# Reshaping a minibinder against sporulation protein YabP

A phenylalanine projects from a β-strand of YabP, a sporulation protein from an Oscillospiraceae bacterium, and a 68-residue minibinder is modelled around its ring.

Target sequence: MANEANRNHLHELRLENREKLTVNSVQEVESFDENTVALLTDQGLLVIRGENLQLKSLSPEGGQVCVNGVIHSIDYEEARKAGGFLKRLFG

Starting binder: SLFAENKYGIRVSRRFGMLILNRLERKGAKTFEEIRETFRELLEKMGQDDEVVFEMIMERLKELFLQQ

Co-folded model of the target and the binder:
């Protein structure tokens, strides 16, 4: 049996030095700019705030991304708030 | 009709794609090539240089552009 295949279903975050956040189980990019990255994950909407944020794809077929920059906060938000949040980013 | 060849494994949401597309069109981009060029300039100004991310977004924008 493949234990690593089972572990690939877990939603995990890895934060290194507040400069690099690796996120798996990402379904969609809901929004991003240099101050905010919003990612829909298996565990909900993940909102990363910071400065000079850049989004990198680490494993395209595996739903894994990396957010580089200066990270100030990492929050999970409810879907209803996410709708209002996304409007503010562009409007 | 299927996303069987999800080349990037991650999607850009339709809402975000439409917001980007509408913004680029309001800035005067009329052809898809103009949309691509304008969006690349926007990302460069933001310091966003990952080519896979750029192409992932452009895939959604092309889909939405052709649906108009």

All structures are computed, and every change in binding is a prediction with no laboratory measurement behind it. Each step makes its substitutions together on the best design so far. Residues belong to the binder unless identified as the target's.

## Step 1

Gly9Lys, Leu19Gly and Gln48Met are together predicted to diminish binding greatly. Loop residue 9 loses its backbone hydrogen bond with target Pro60, and glycine in helix 2 gives up the contact with target Phe90. Met48 still lies against target Phe32 and Gln54, but lacks the amide that bonded to the backbone of target Leu55. The salt bridge from Asp49 to target Lys56 also disappears.

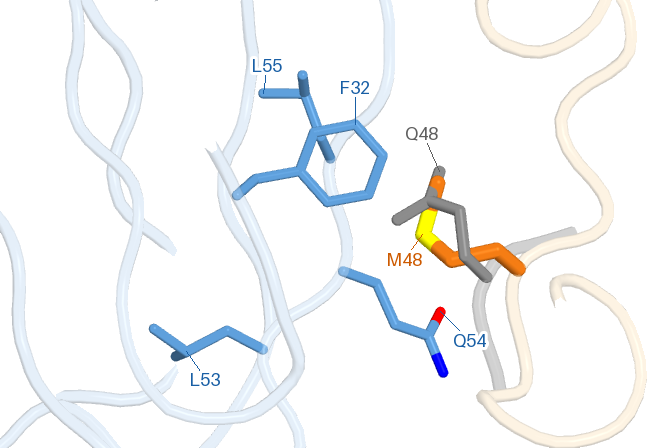
Gln48Met beside target Phe32, Gln54 and Leu55, with the old side chain gray, the new one orange and target residues blue. Dashes in these pictures mark polar contacts in a single prediction; the text goes by what most predictions agree on, which may be fewer bonds.

## Step 2

Leu19Phe with Asp50Gly is predicted to diminish binding sharply. Leu19 rested on target Phe90, and loop residue Asp50 on target Lys56. The variant cannot be placed reliably, so crowding by the new ring and slack in the loop are only possible explanations.

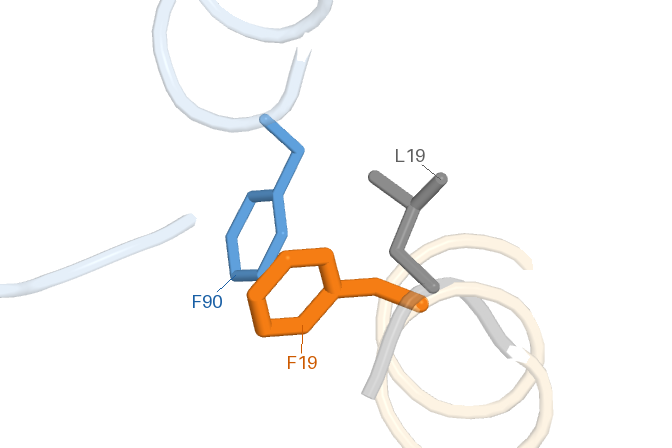
Leu19Phe near target Phe90, with the variant overlaid on the earlier pose.

## Step 3

Combining Phe16Tyr, Val52Phe and Ile57Leu diminishes predicted binding. In helix 2, Tyr16 keeps its contacts with target Glu30, Ser31 and Phe32 and adds a hydrogen bond to the backbone of the last. In helix 4, Phe52 reaches target Pro60 as well as Ser57, while Leu57 stays on target Phe32. These retained and added contacts do not explain the decline.

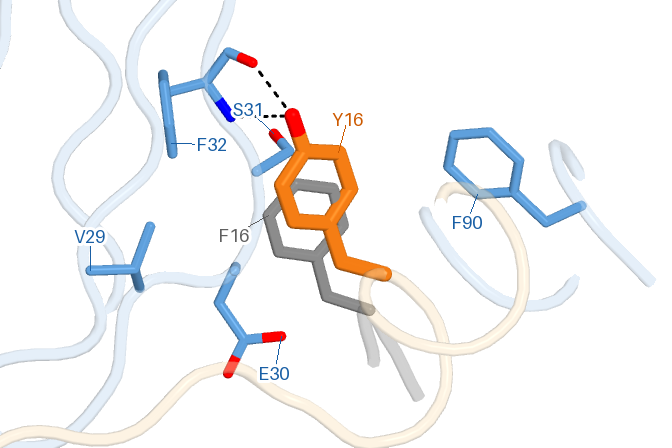
Phe16Tyr with target Glu30, Ser31, Phe32 and Phe90.

## Step 4

The loop substitutions Ile10Thr and Val12Ala are expected to diminish binding severely. Ile10 nestled among target Val26, Glu28 and Gly63, while Val12 only grazed target Val29. No dependable pose emerges, perhaps because the smaller side chains offer too little nonpolar surface to seat the loop.

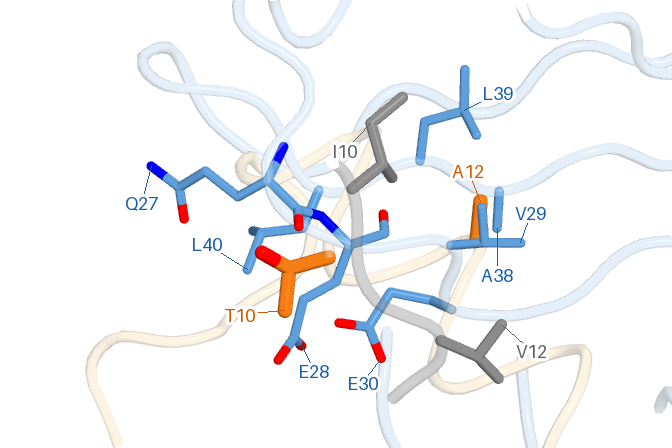
Ile10Thr and Val12Ala, overlaid on the earlier pose, near target Gln27, Glu28, Val29 and Glu30.

## Step 5

Predicted binding diminishes greatly with Arg11Gln, Asp50Leu and Val52Lys. Arg11 paired its backbone with target Gln27 and Val29, while Asp50 and Val52 met target Lys56 and Ser57, respectively. The new arrangement is uncertain, but removing an acid and adding a lysine near target Lys56 may be electrostatically unfavorable.

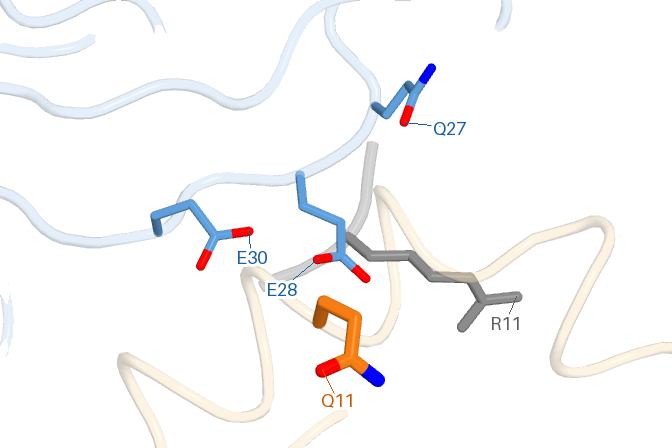
Arg11Gln on the earlier pose, beside target Gln27, Glu28 and Glu30.

## Step 6

Ile20Leu and Leu43Glu are predicted to diminish binding by a wide margin. Ile20 in helix 2 had no persistent target contact, whereas Leu43 in helix 3 leaned on target Phe32. Burying a carboxylate against that ring is a plausible cost, though the variant has no reliable pose to confirm it.

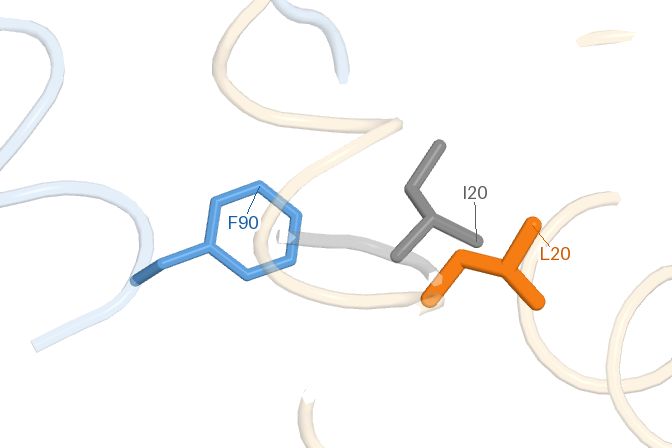
Ile20Leu near target Phe90, superimposed on the earlier pose.

## Step 7

Lys27Leu and Asp49Thr are predicted to boost binding, and both are carried forward. Position 27 in helix 2 has no lasting target contact before or after. Loop residue Thr49 gives up the salt bridge to target Lys56, and Arg11 loses its backbone bond with target Gln27. The contacts leave the gain unexplained, but suggest that the salt bridge is dispensable.

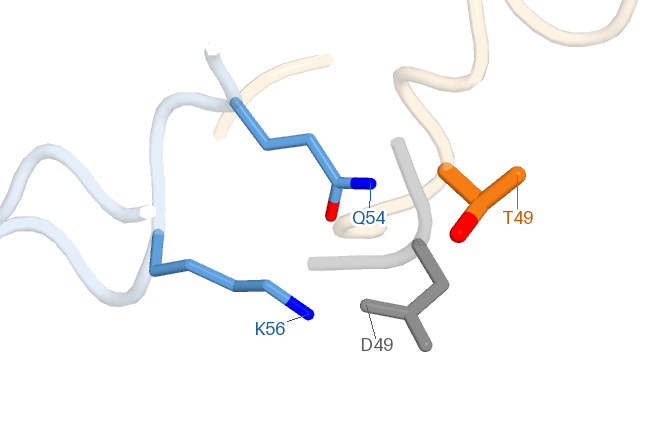
Asp49Thr beside target Gln54 and Lys56.

## Step 8

Arg11Gly with Leu43Gly strongly diminishes computed binding. Gly11 keeps the backbone bond with target Val29, which requires no side chain. However, the binder shifts: Gly43 and Met46 both leave target Phe32, Ile10 leaves target Val26, and Ser13 loses a hydrogen bond to target Glu30. Glycine may both uncover the ring and loosen helix 3.

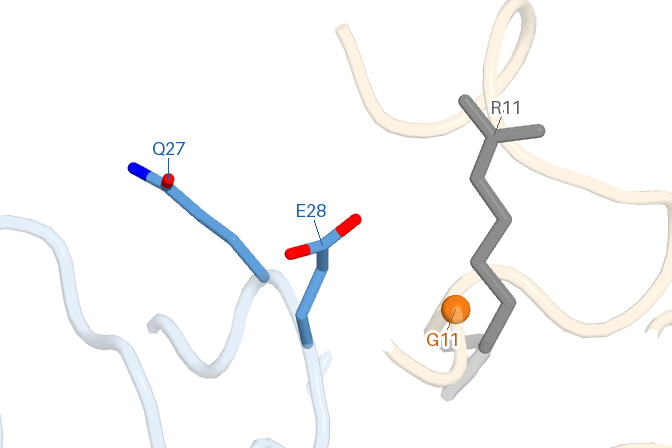
Arg11Gly beside target Gln27 and Glu28.

## Step 9

Ser13Leu and Gln48Tyr, both in loops, are predicted to diminish binding steeply. Ser13 hydrogen-bonded to target Glu30 and, through its backbone, to target Val29, while Gln48 bonded to the backbone of target Leu55. The variant's placement is unresolved. Bulkier groups may fit poorly where these polar side chains sat close to the target's strands.

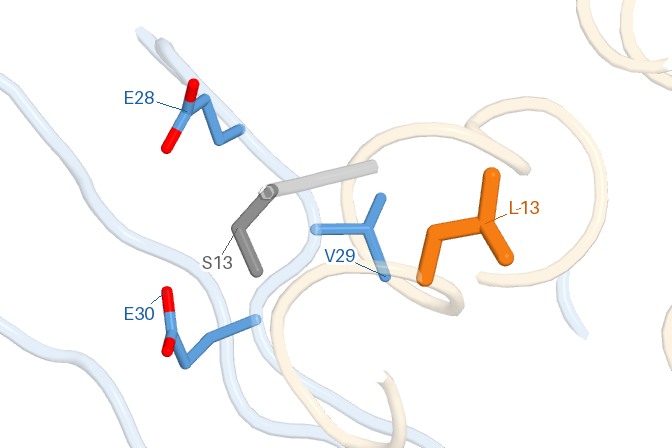
Ser13Leu on the earlier pose, with target Glu28, Val29 and Glu30.

## Step 10

With Gln48Leu and Asp50Thr, binding is expected to diminish greatly. Asp50 lay against target Lys56 and bonded to the backbone of target Ser57. No trustworthy pose results, but a leucine side chain cannot reproduce the bond from Gln48 to target Leu55, so this loop probably loses an anchor.

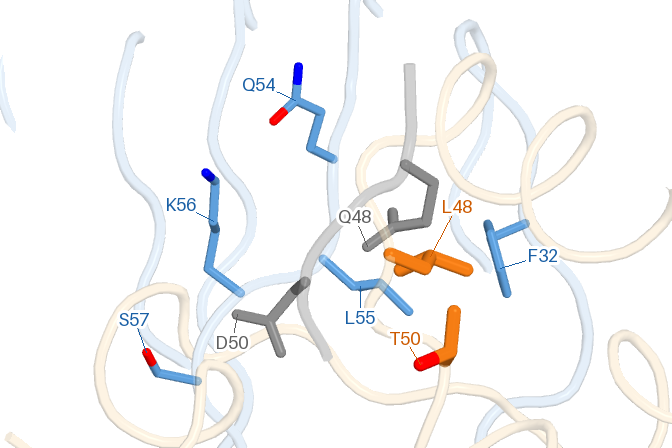
Gln48Leu and Asp50Thr, overlaid on the earlier pose, near target Phe32, Leu55, Lys56 and Ser57.

## Step 11

Pairing Ser13Gln with Leu42Ala is predicted to diminish binding sharply. Gln13 keeps the backbone bond with target Val29 and touches target Glu28 and Glu30, but lacks serine's hydrogen bond to the latter. Ala42 loses a glancing contact with target Phe90, while Arg11 regains its bond with target Gln27. Such small changes hardly explain the drop, and alanine may also weaken the internal packing of helix 3.

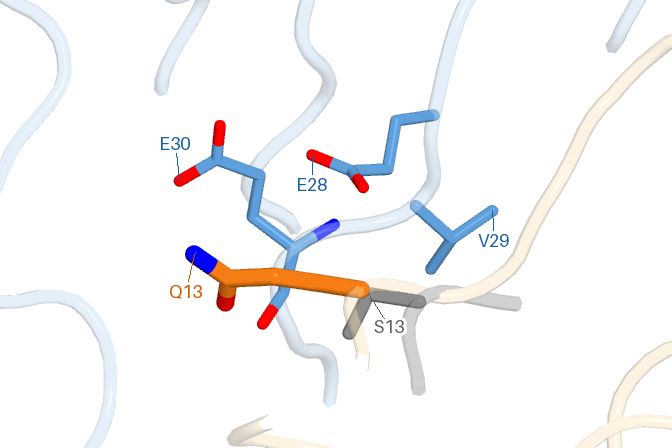
Ser13Gln alongside target Glu28, Val29 and Glu30.

## Step 12

Ile10Tyr, Ser13Asn and Arg15Lys together diminish modelled binding. Tyr10 keeps target Val26 and Gly63, trades target Glu28 and Gln64 for Gln27, Val29 and Val65, and hydrogen-bonds to target Ser57. Asn13 bonds to target Glu28 and Glu30, while Lys15 in helix 2 loses faint contacts with target Gly83 and Leu86. The added hydrogen bonds may not repay the cost of taking polar groups out of water.

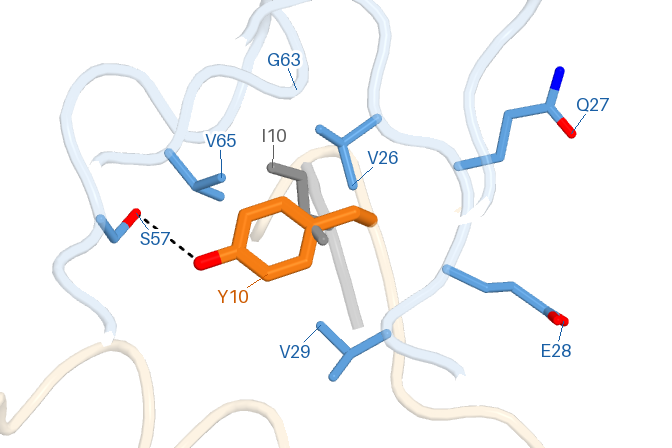
Ile10Tyr among target Val26, Val29, Ser57, Gly63 and Val65.

## Step 13

Lys7Gln, Ile10His and Leu19Tyr are predicted to diminish binding severely. His10 merely brushes target Gln27 and Glu28, abandoning isoleucine's place against target Val26, Gly63 and Gln64. Gln7 in helix 1 now grazes target Pro60, and Tyr19 reaches target Phe90, which Leu19 had ceased to contact steadily. Neither appears to offset the lost packing.

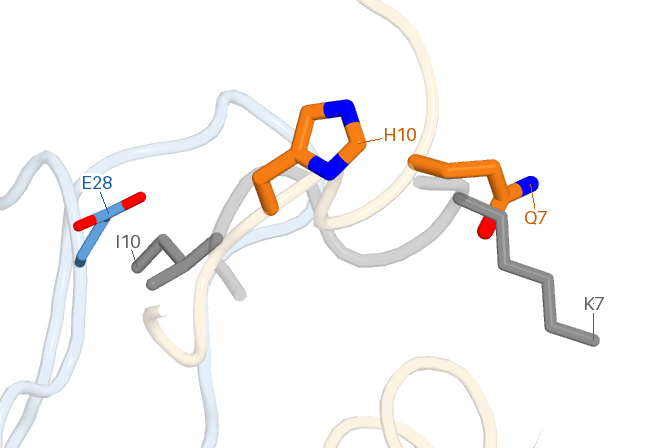
Ile10His and Lys7Gln with target Glu28, the old binder overlaid on the new pose.

## Step 14

Leu19Met, Leu43Met and Ile57Val boost predicted binding and join the best design so far. Met19 settles against target Lys87 and Phe90, where leucine had no stable contact. Met43 and Val57 both remain on target Phe32, and Val53 regains contact with it. Flexible methionines and a smaller valine may fit the two rings better, although no single substitution can be credited.

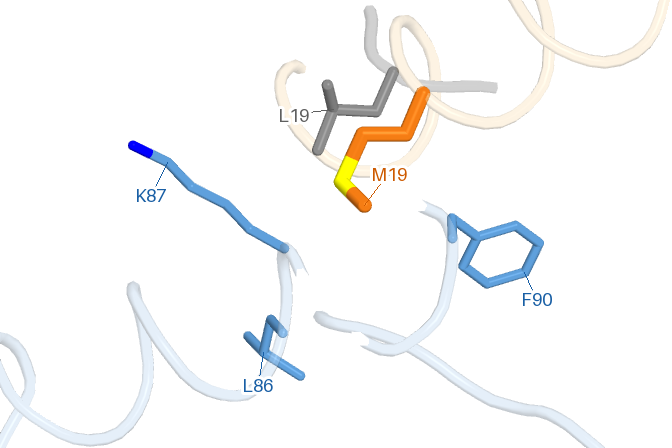
Leu19Met beside target Leu86, Lys87 and Phe90.

## Step 15

Binding is predicted to diminish with Ile10Val and Arg11Leu. One carbon shorter, Val10 still meets target Glu28 and Gly63 but misses Val26. Leu11 retains the backbone bond with target Val29 and loses that with Gln27. A new backbone bond from Gly9 to target Gly63 and a contact between Arg23 and target Phe90 apparently do not compensate.

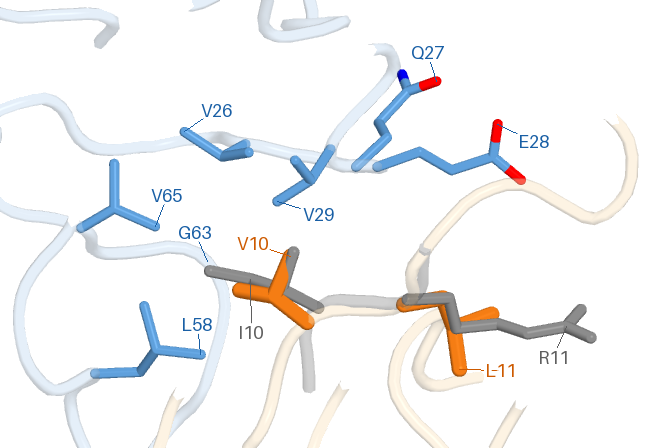
Ile10Val and Arg11Leu with target Val26, Gln27, Glu28, Val29 and Gly63.

## Step 16

Tyr8Asp, Ile10Ala and Phe16Tyr are expected to diminish binding greatly. Ala10 retains only target Val26, and Asp8 in helix 1 loses a light touch on target Pro60. Tyr16 again bonds to the backbone of target Phe32, but lacks phenylalanine's contact with target Phe90. Reduced nonpolar packing is a likely cause.

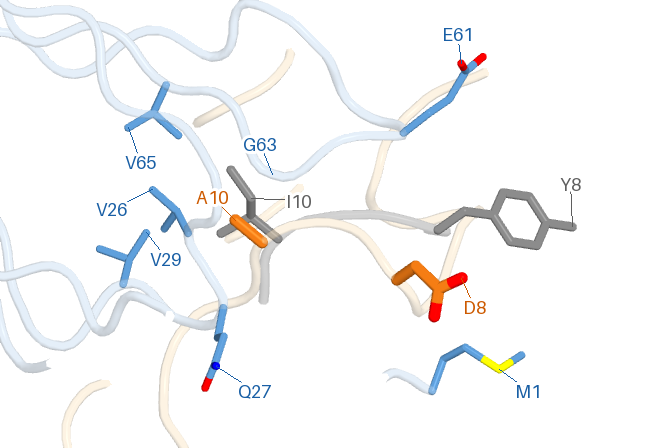
Ile10Ala and Tyr8Asp near target Val26, Glu61, Gly63 and Val65.

## Step 17

Ile10Glu, together with the reversion Val57Ile, sharply diminishes predicted binding. Glu10 leaves target Val26 and Gly63 and only skims target Gln27 and Glu28. Ser13 loses target Glu30, while Arg11 finds the backbone of target Pro60 and Glu61. Since Ile57 stays on target Phe32, the likelier problem is a negative charge at a partly nonpolar site bordered by glutamate.

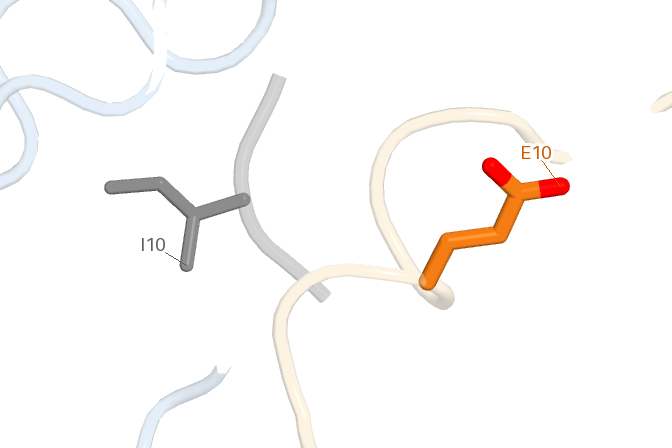
Ile10Glu, with the old binder superimposed on the new pose and no target residue close enough to draw.

## Step 18

Ala4Ser and Asn6Ser, both in helix 1, are predicted to boost binding and are kept. Neither serine contacts the target steadily; before, Asn6 only brushed target Pro60 and Ala4 had no regular partner. Ser13 gains packing against target Glu28 and loses its hydrogen bond to target Glu30. The contacts offer no clear explanation, and the effect may be indirect.

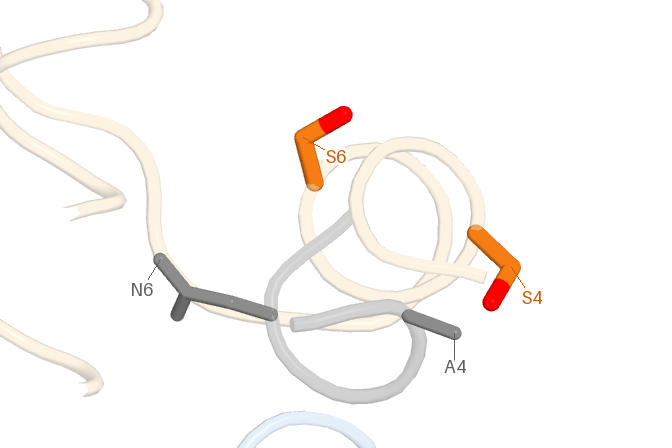
Asn6Ser and Ala4Ser, with the old binder overlaid on the new pose and no target residue within drawing range.

## Step 19

Ser13Leu with Gln48Phe greatly diminishes predicted binding. Ser13 sat against target Glu28 and Glu30 and paired its backbone with target Val29. Gln48 lay among target Phe32, Gln54 and Leu55, bonding to the backbone of the last. The variant's position is uncertain, but phenylalanine has no polar group to renew that bond, and leucine may crowd the space that serine occupied.

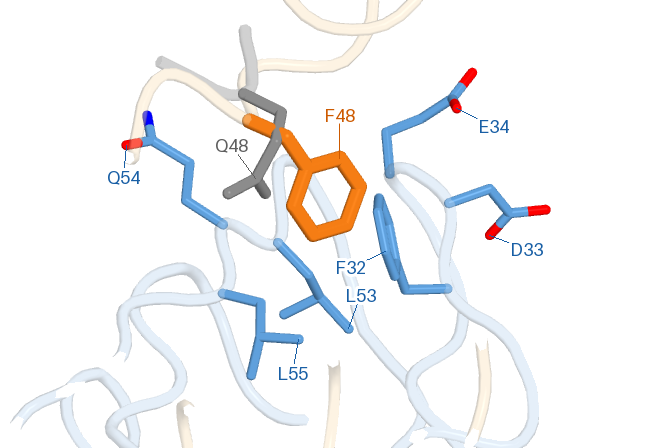
Gln48Phe, overlaid on the earlier pose, near target Phe32, Asp33, Gln54 and Leu55.

## The final design

The best design overall carries Ala4Ser, Asn6Ser, Leu19Met, Lys27Leu, Leu43Met, Asp49Thr and Ile57Val. Together they are predicted to boost binding greatly over the start, with a confidently modelled interface.

Final binder: SLFSESKYGIRVSRRFGMMILNRLERLGAKTFEEIRETFRELMEKMGQTDEVVFEMVMERLKELFLQQ

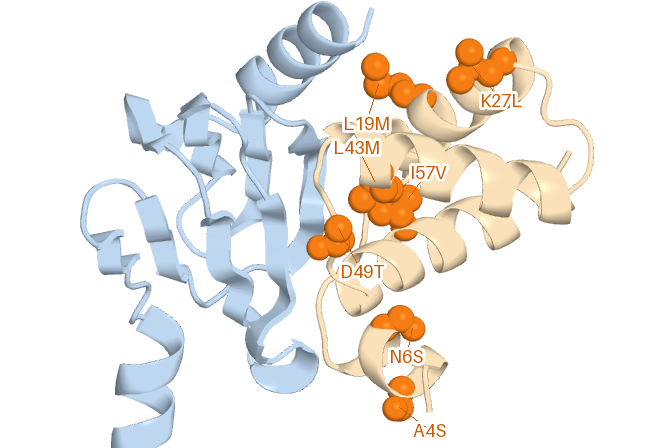
The final complex, with the target pale blue, the binder pale orange and side chains that differ from the start as orange spheres.

## What YabP wants from a binder

The predictions favor a nonpolar collar around target Phe32, formed by Phe16, Met43, Met46, Val53 and Val57. Leucine or methionine suits position 43, and methionine at 19 joins Phe16 against target Phe90.

They also favor two anchored loops. In one, residues 11 and 13 pair their backbones with a target strand, a small serine occupies position 13, and the branched, nonpolar Ile10 spans target Val26, Glu28 and Gly63. In the other, the Gly47 backbone bonds to target Gln54, the Gln48 amide bonds to the backbone of target Leu55, and Asp50 lies against target Lys56.

Because substitutions always come in groups, individual preferences remain inferences. Still, every variant replacing Ile10, Arg11, Ser13, Phe16, Gln48 or Asp50 diminishes predicted binding. The predictions likewise disfavor variants with glycine or glutamate at 43, glycine or an aromatic ring at 19, and phenylalanine or lysine at 52. Overall, they favor well-fitted nonpolar packing and the existing backbone bonds over extra bulk or additional side-chain hydrogen bonds.